The target is an apolipoprotein D and lipocalin family protein from Pontibaca methylaminivorans.

Target sequence: MRRLLLLALVALAGCSAPFASRGYRDTGAPIGATSRFDAARFAGTYRVVAEFAPDNTRALRRTLRFEQGDGGLVMRDGLRTVPLAVVGPGRLRPAGAGTEQDIWVLWGDADDRTAVLGTPSGAFGMIIERGNGAADRMQAAREILEWYGYDLAHLVWLE

Starting minibinder sequence: MKTFPIEFKSEEALKALLKRLAESDDGDEGSAARRRLYRHLLRFLEIAEKYPHFSPDVVFEVPPD

This is the structural model for those sequences.
Amino acid sequence: MRRLLLLALVALAGCSAPFASRGYRDTGAPIGATSRFDAARFAGTYRVVAEFAPDNTRALRRTLRFEQGDGGLVMRDGLRTVPLAVVGPGRLRPAGAGTEQDIWVLWGDADDRTAVLGTPSGAFGMIIERGNGAADRMQAAREILEWYGYDLAHLVWLE
Amino acid sequence: MKTFPIEFKSEEALKALLKRLAESDDGDEGSAARRRLYRHLLRFLEIAEKYPHFSPDVVFEVPPD
């Protein structure tokens, strides 16, 4: 009878595997990307100002660099280099094994200084900025993330 | 992938249309889902009005199935 209990425990542990992380947004909420995306204007070096992360994650200051490449962009994130195809306005698809999430530019301010990145699954989300920051743009970026269904309780301020 | 672009020449006309569509009630669950979407879009326009550097040109996209 002990073997039956052990099998039941293994079955319960196996059943918990389909309860994978759902990410940081309510996937029932609508999501979209900016219609005025322009790869040449978007290209540049940004600071990551905030991003969604697990509660115990140390958020270290980093930069993202987007460079124009053949047919799209190349993103540099530390030592990572990720070719990105532009599959629609504000929608960037990583080249590779096909398991990586698309990167959507969810919003950008009118001066192209602040942008919000995310993905439909909610697996990530972040606020990026170049030039001088502004509190009103940061507030707008937060409201847009919440409007897209992100849970701001998981938004971690970098540095 | 299905998109729902939001491009309007008059923000007032868009707001008036969205208010009318959000207030329409035929009791159908499909209609309720559409009304929730219209109210959601009204909230977006309210955010856009709060911030002088806000860009209101977003394209809604239904996530891939």

All structures and binding outcomes here are computed predictions, not measurements.

With P52F+P63S in the binder, predicted binding is weaker than for the running best, the starting design. Both prolines sit in loops, where P52 only grazes the target's D136 and P63 has no lasting contact. The variant has no reliable bound structure. Proline restrains the backbone, so the loops may loosen, but the two replacements cannot be judged separately.

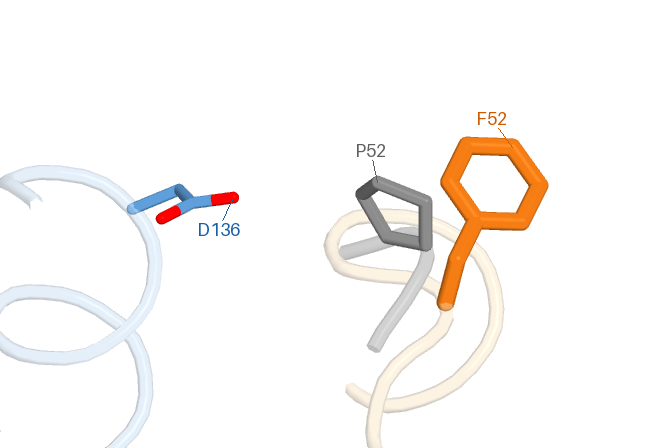
Close-up of P52F by the target's D136, with the old side chain gray, the new one orange and target residues blue. Throughout, dashed lines are the polar contacts of just the one model drawn; only those that persist from model to model count as bonds in the text.

Against the running best, H40V+H53F likely loses on binding. H40, in the binder's second helix, lies against the target's P30 and W147 and hydrogen bonds to W147. H53, in the following loop, pairs backbones with the target's A110 and hydrogen bonds to its D111 and R137. Neither new side chain can hydrogen bond, and valine also lacks a ring, which may explain why no dependable placement emerges.

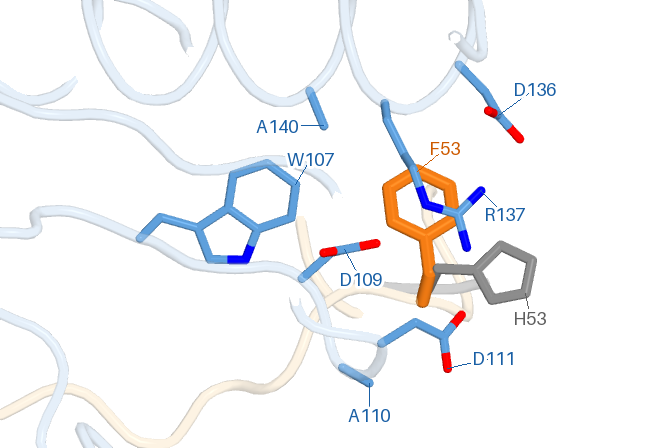
H53F with the target's W107, A110, D111 and R137.

Checked in silico, H40V+V59I looks like a downgrade. V59, in the binder's second strand, pairs backbones with the target's A33 and touches its S35. The variant's placement is again uncertain. Suspicion falls on H40V, shared with the previous variant, though it is not tested alone.

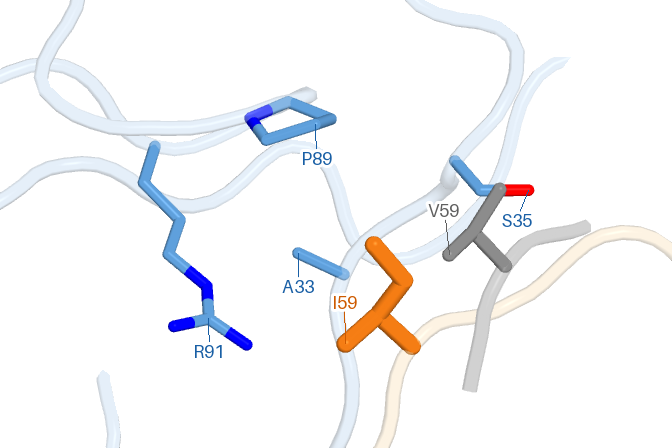
V59I with the target's A33, S35, P89 and R91.

Should I47M+V59I be adopted, the target is expected to be held more tightly. In the second helix, M47 keeps isoleucine's contacts with the target's E143 and W147 and adds its I144, plausibly because a longer, flexible side chain reaches farther. I59 keeps valine's contacts and gains a backbone hydrogen bond to the target's R91. The binder's L41 also meets the target's W147. The credit cannot be divided, and both replacements enter the running best.

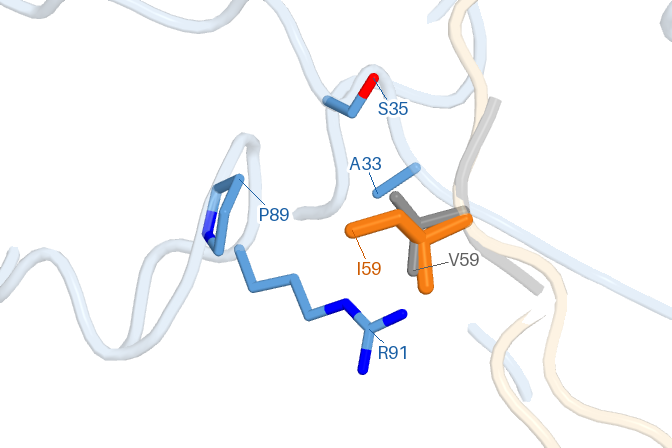
V59I beside the target's A33, S35, P89 and R91.

Relative to the running best, H53F+V58A makes a much poorer binder in the prediction. V58, in the second strand, rests on the target's G32 and A33, and alanine offers less surface there. Phenylalanine cannot make the hydrogen bond from H53 to the target's D111. With no trustworthy complex to inspect, either change could be responsible.

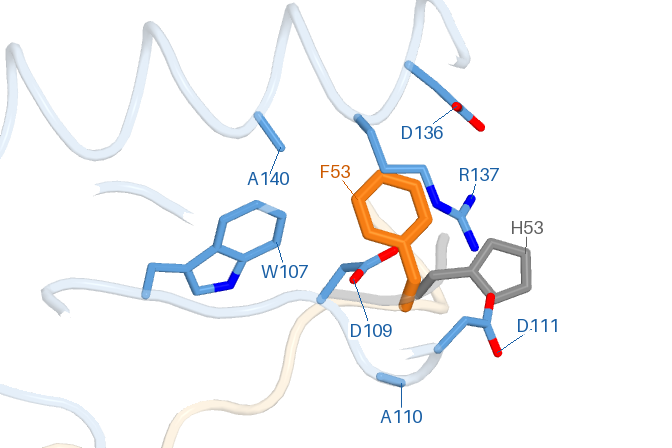
H53F among the target's W107, A110, D111 and R137.

For A22K+S55K, the computed effect on binding is about neutral. Position 22, in the first helix, has no persistent target contact as either residue. In the loop, S55 makes a backbone hydrogen bond to the target's W107 and touches its D109. K55 instead meets the target's A110 and R36, bringing positive charges together. The binder's D57 gains a salt bridge to that arginine but loses backbone hydrogen bonds to the target's T34 and S35. Gains and losses may cancel, and the running best stands.

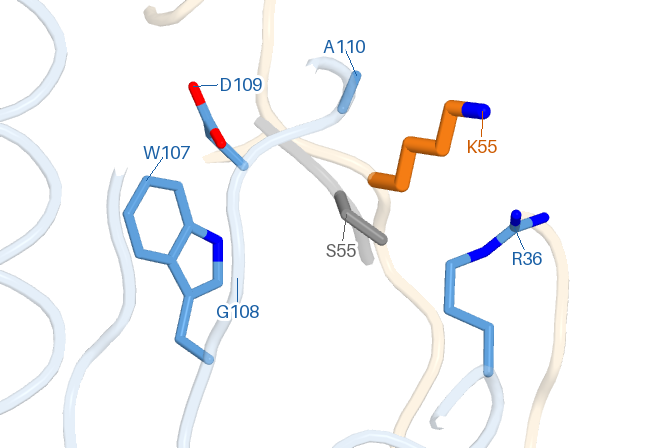
S55K with the target's R36, W107, D109 and A110.

With H53F alone in place, modelled binding is weaker than for the running best. The new ring touches the target's W107, D136, R137 and A140 and the backbone pairing with its A110 survives, but the hydrogen bond to its D111 goes. The binder shifts, and its S55 and D57 lose backbone hydrogen bonds to the target's W107 and T34. In this design, wider ring contact apparently does not repay the lost bonds.

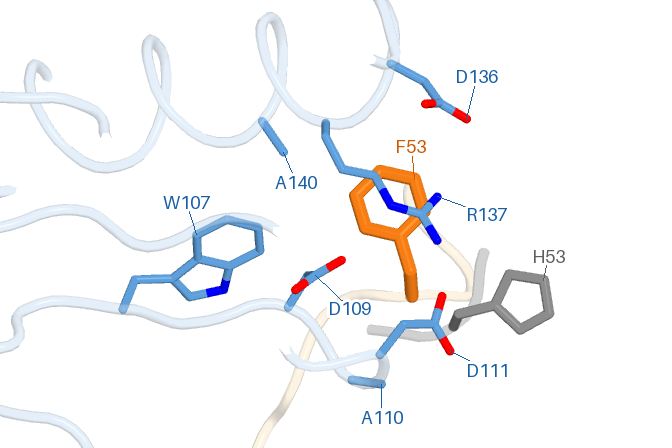
H53F with the target's W107, A110, D111 and R137, the old binder superimposed on the new pose.

Against the running best, F60V likely wins on binding. F60, in the second strand, touches the target's W147 and Y148, whereas V60 touches its P30 and W147. The binder's F8 now reaches the target's W147, and its P52 and P63 meet the target's D136 and P30, although V58 leaves the target's G32. Valine suits strands, and its smaller size may let neighboring residues settle closer. F60V is carried forward.

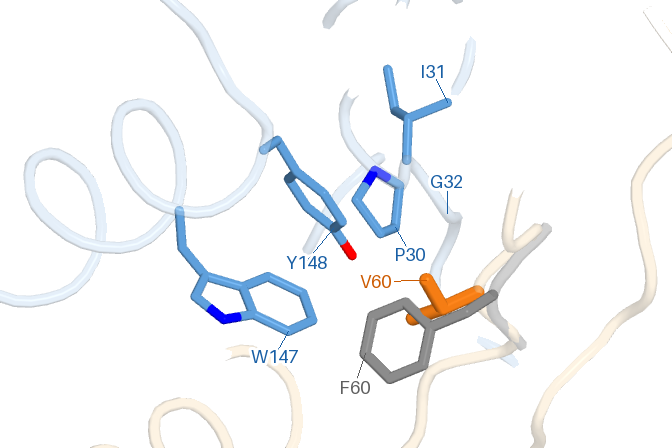
F60V with the target's P30, W147 and Y148.

Checked computationally, V58A looks like a large downgrade. V58 sits against the target's A33, and with alanine no convincing complex forms. This replacement is enough to do the damage and may also account for the earlier H53F+V58A result. Valine's branched side chain probably supports both the local packing and the strand shape needed to pair with the target.

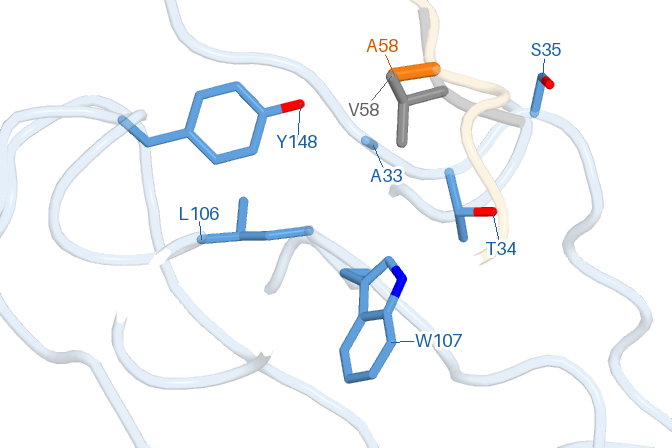
V58A with the target's A33, T34, S35 and W107.

Should R43K+F44M be adopted, the target is predicted to be held far more weakly. In the second helix, R43 forms salt bridges with the target's E143 and E146 and lies against its W147, while F44 covers its I144 and W147. Lysine keeps the charge but lacks arginine's broad, flat tip, and methionine lacks the ring. The variant cannot be placed reliably, and either loss could matter.

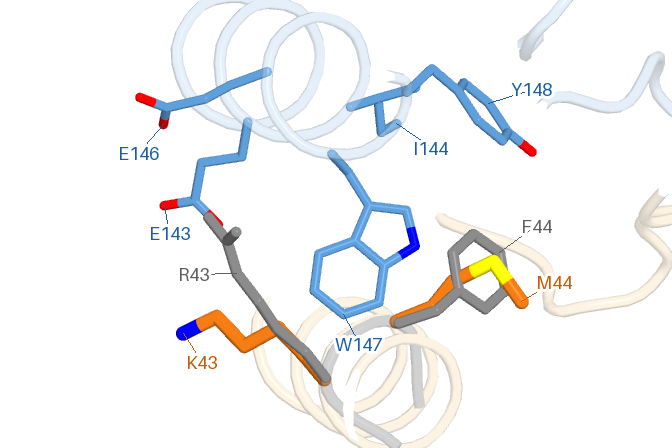
R43K+F44M with the target's E143, I144, E146 and W147.

Relative to the running best, F54M is computed to make a much poorer binder. From its loop, F54 contacts the target's W107, A140 and I144, a hydrophobic patch spanning a strand and a helix. Methionine leaves the bound structure unresolved. Hydrophobicity alone seems insufficient here, and the patch probably needs a broad, rigid ring.

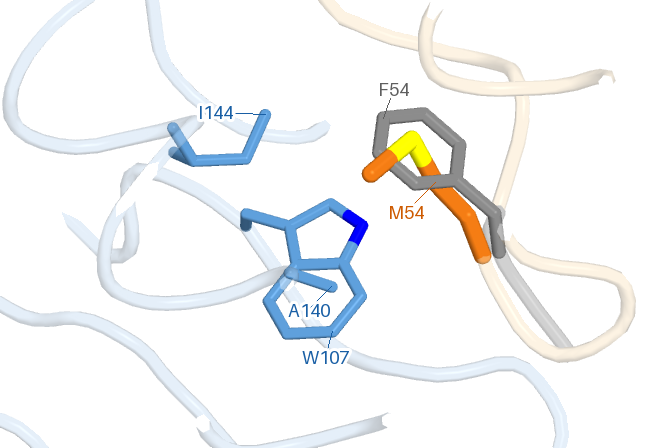
F54M with the target's W107, A140 and I144.

For H40F+L41T, the predicted effect on binding is strongly favorable. F40 keeps the contacts with the target's P30 and W147 and the backbone hydrogen bond to W147, while giving up histidine's side-chain hydrogen bonds. L41 only brushes that tryptophan, and T41 has no stable target contact. The binder's V60 also loses touch with it. No new contact explains the gain. A nonpolar ring may fit better between proline and tryptophan, but neither replacement is isolated. Both join the running best.

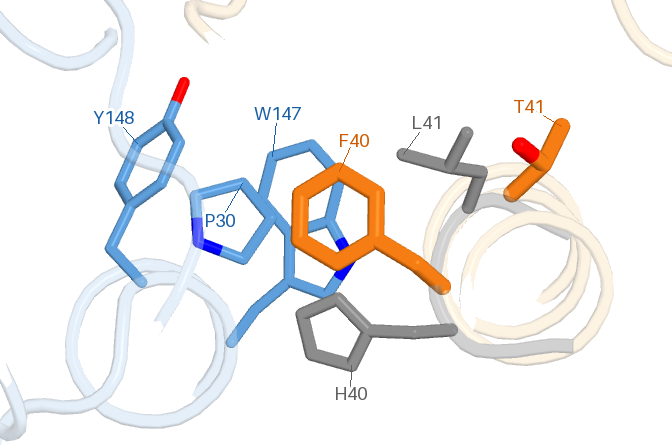
H40F+L41T with the target's P30, W147 and Y148.

With E7Y+F40I in place, predicted binding is far weaker than for the running best. E7, in the first strand, has only marginal contact with the target's S35, whereas F40 lies against its P30 and W147. No credible placement emerges. As with valine earlier, a branched aliphatic residue at position 40 accompanies a loss, suggesting that a flat ring matters there, though E7Y may contribute.

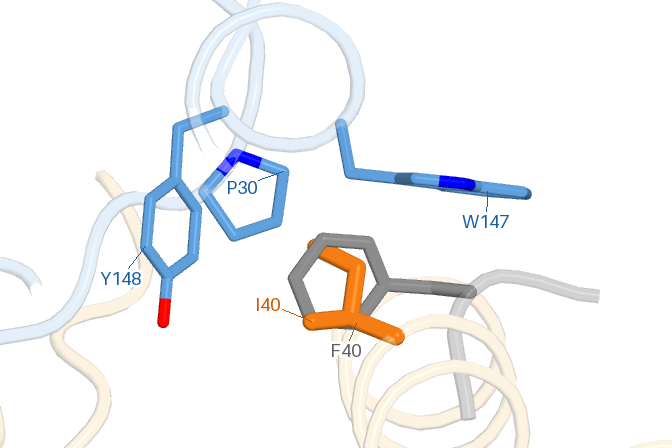
F40I with the target's P30, W147 and Y148.

Against the running best, F44M+H53F likely loses heavily on binding. M44 keeps contact with the target's W147 but not its I144. F53 spreads over the target's W107, D136, R137 and A140, without the hydrogen bonds to its A110 and D111. The binder's F8 and M47 also come away from the target's W147 and I144, respectively, so packing against the target's helix seems to loosen.

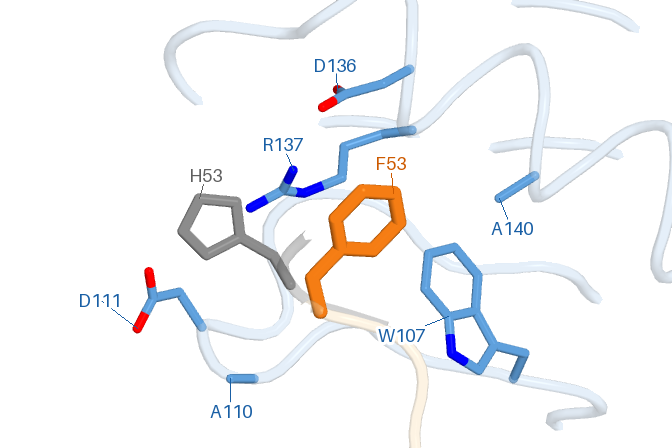
H53F with the target's W107, A110, D111, R137 and A140.

Checked in silico, F44M alone looks like a large downgrade. Position 44 again loses the target's I144, and the binder's F8 loses the target's W147. Farther away, the binder's H53 and S55 lose hydrogen bonds to the target's D111 and W107. The ring of F44 probably seats the helix and, through it, the loop. Its removal could explain both earlier variants containing F44M.

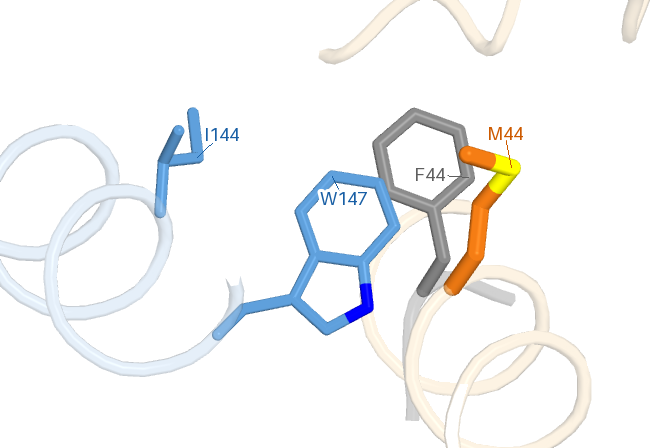
F44M with the target's I144 and W147.

Should H53F alone be adopted now, the target is expected to be held about equally tightly. F53 again trades the hydrogen bond to the target's D111 for contact with its W107, D136 and A140, keeping the pairing with its A110. This time the binder's S55 and D57 retain their backbone hydrogen bonds, and S55 merely loses contact with the target's D109. The improved surroundings may let the loop tolerate phenylalanine, but with no gain, H53 stays.

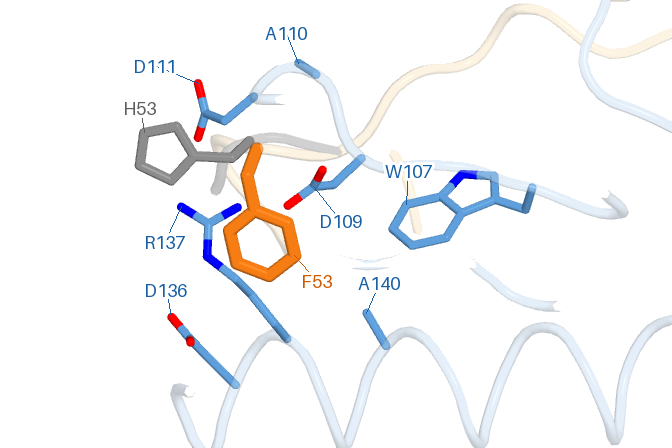
H53F beside the target's W107, D109, A110, D111 and R137.

The best design overall carries H40F+L41T+I47M+V59I+F60V. It has a confidently modelled interface and is predicted to bind far better than the starting design.

Final sequence: MKTFPIEFKSEEALKALLKRLAESDDGDEGSAARRRLYRFTLRFLEMAEKYPHFSPDVIVEVPPD

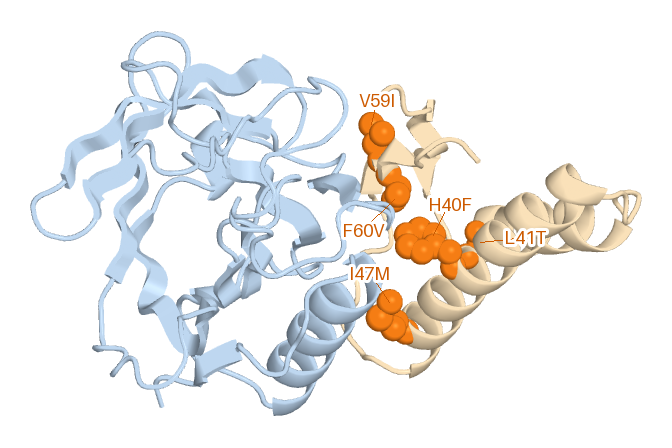
The whole final complex, with the target pale blue, the binder pale orange and side chains that differ from the start as orange spheres.

The predictions favor a binder that surrounds the target's W147 and covers its nearby hydrophobic surface. The clearest needs are aromatic rings at binder positions 44, against the target's I144 and W147, and 54, against its W107, A140 and I144. Phenylalanine at 40 and methionine at 47 are also favored, though each arrives with a partner, T41 and I59 respectively. Around this core, the binder's R43 and K50 offer positive charge to the target's E146 and E143, and its Y51 hydrogen bonds to the latter. Histidine at 53 supplies a hydrogen bond to the target's D111, and phenylalanine there at best ties.

The binder's D57, I59 and E61 pair backbones with the target's S35, A33 and I31, and E61 adds a salt bridge to its R91. Along this strand, the predictions favor valine at both 58 and 60. They argue against alanine at 58, a bulky ring at 60, methionine at 44 or 54 and, less certainly, valine or isoleucine at 40 and replacing the prolines at 52 and 63 together.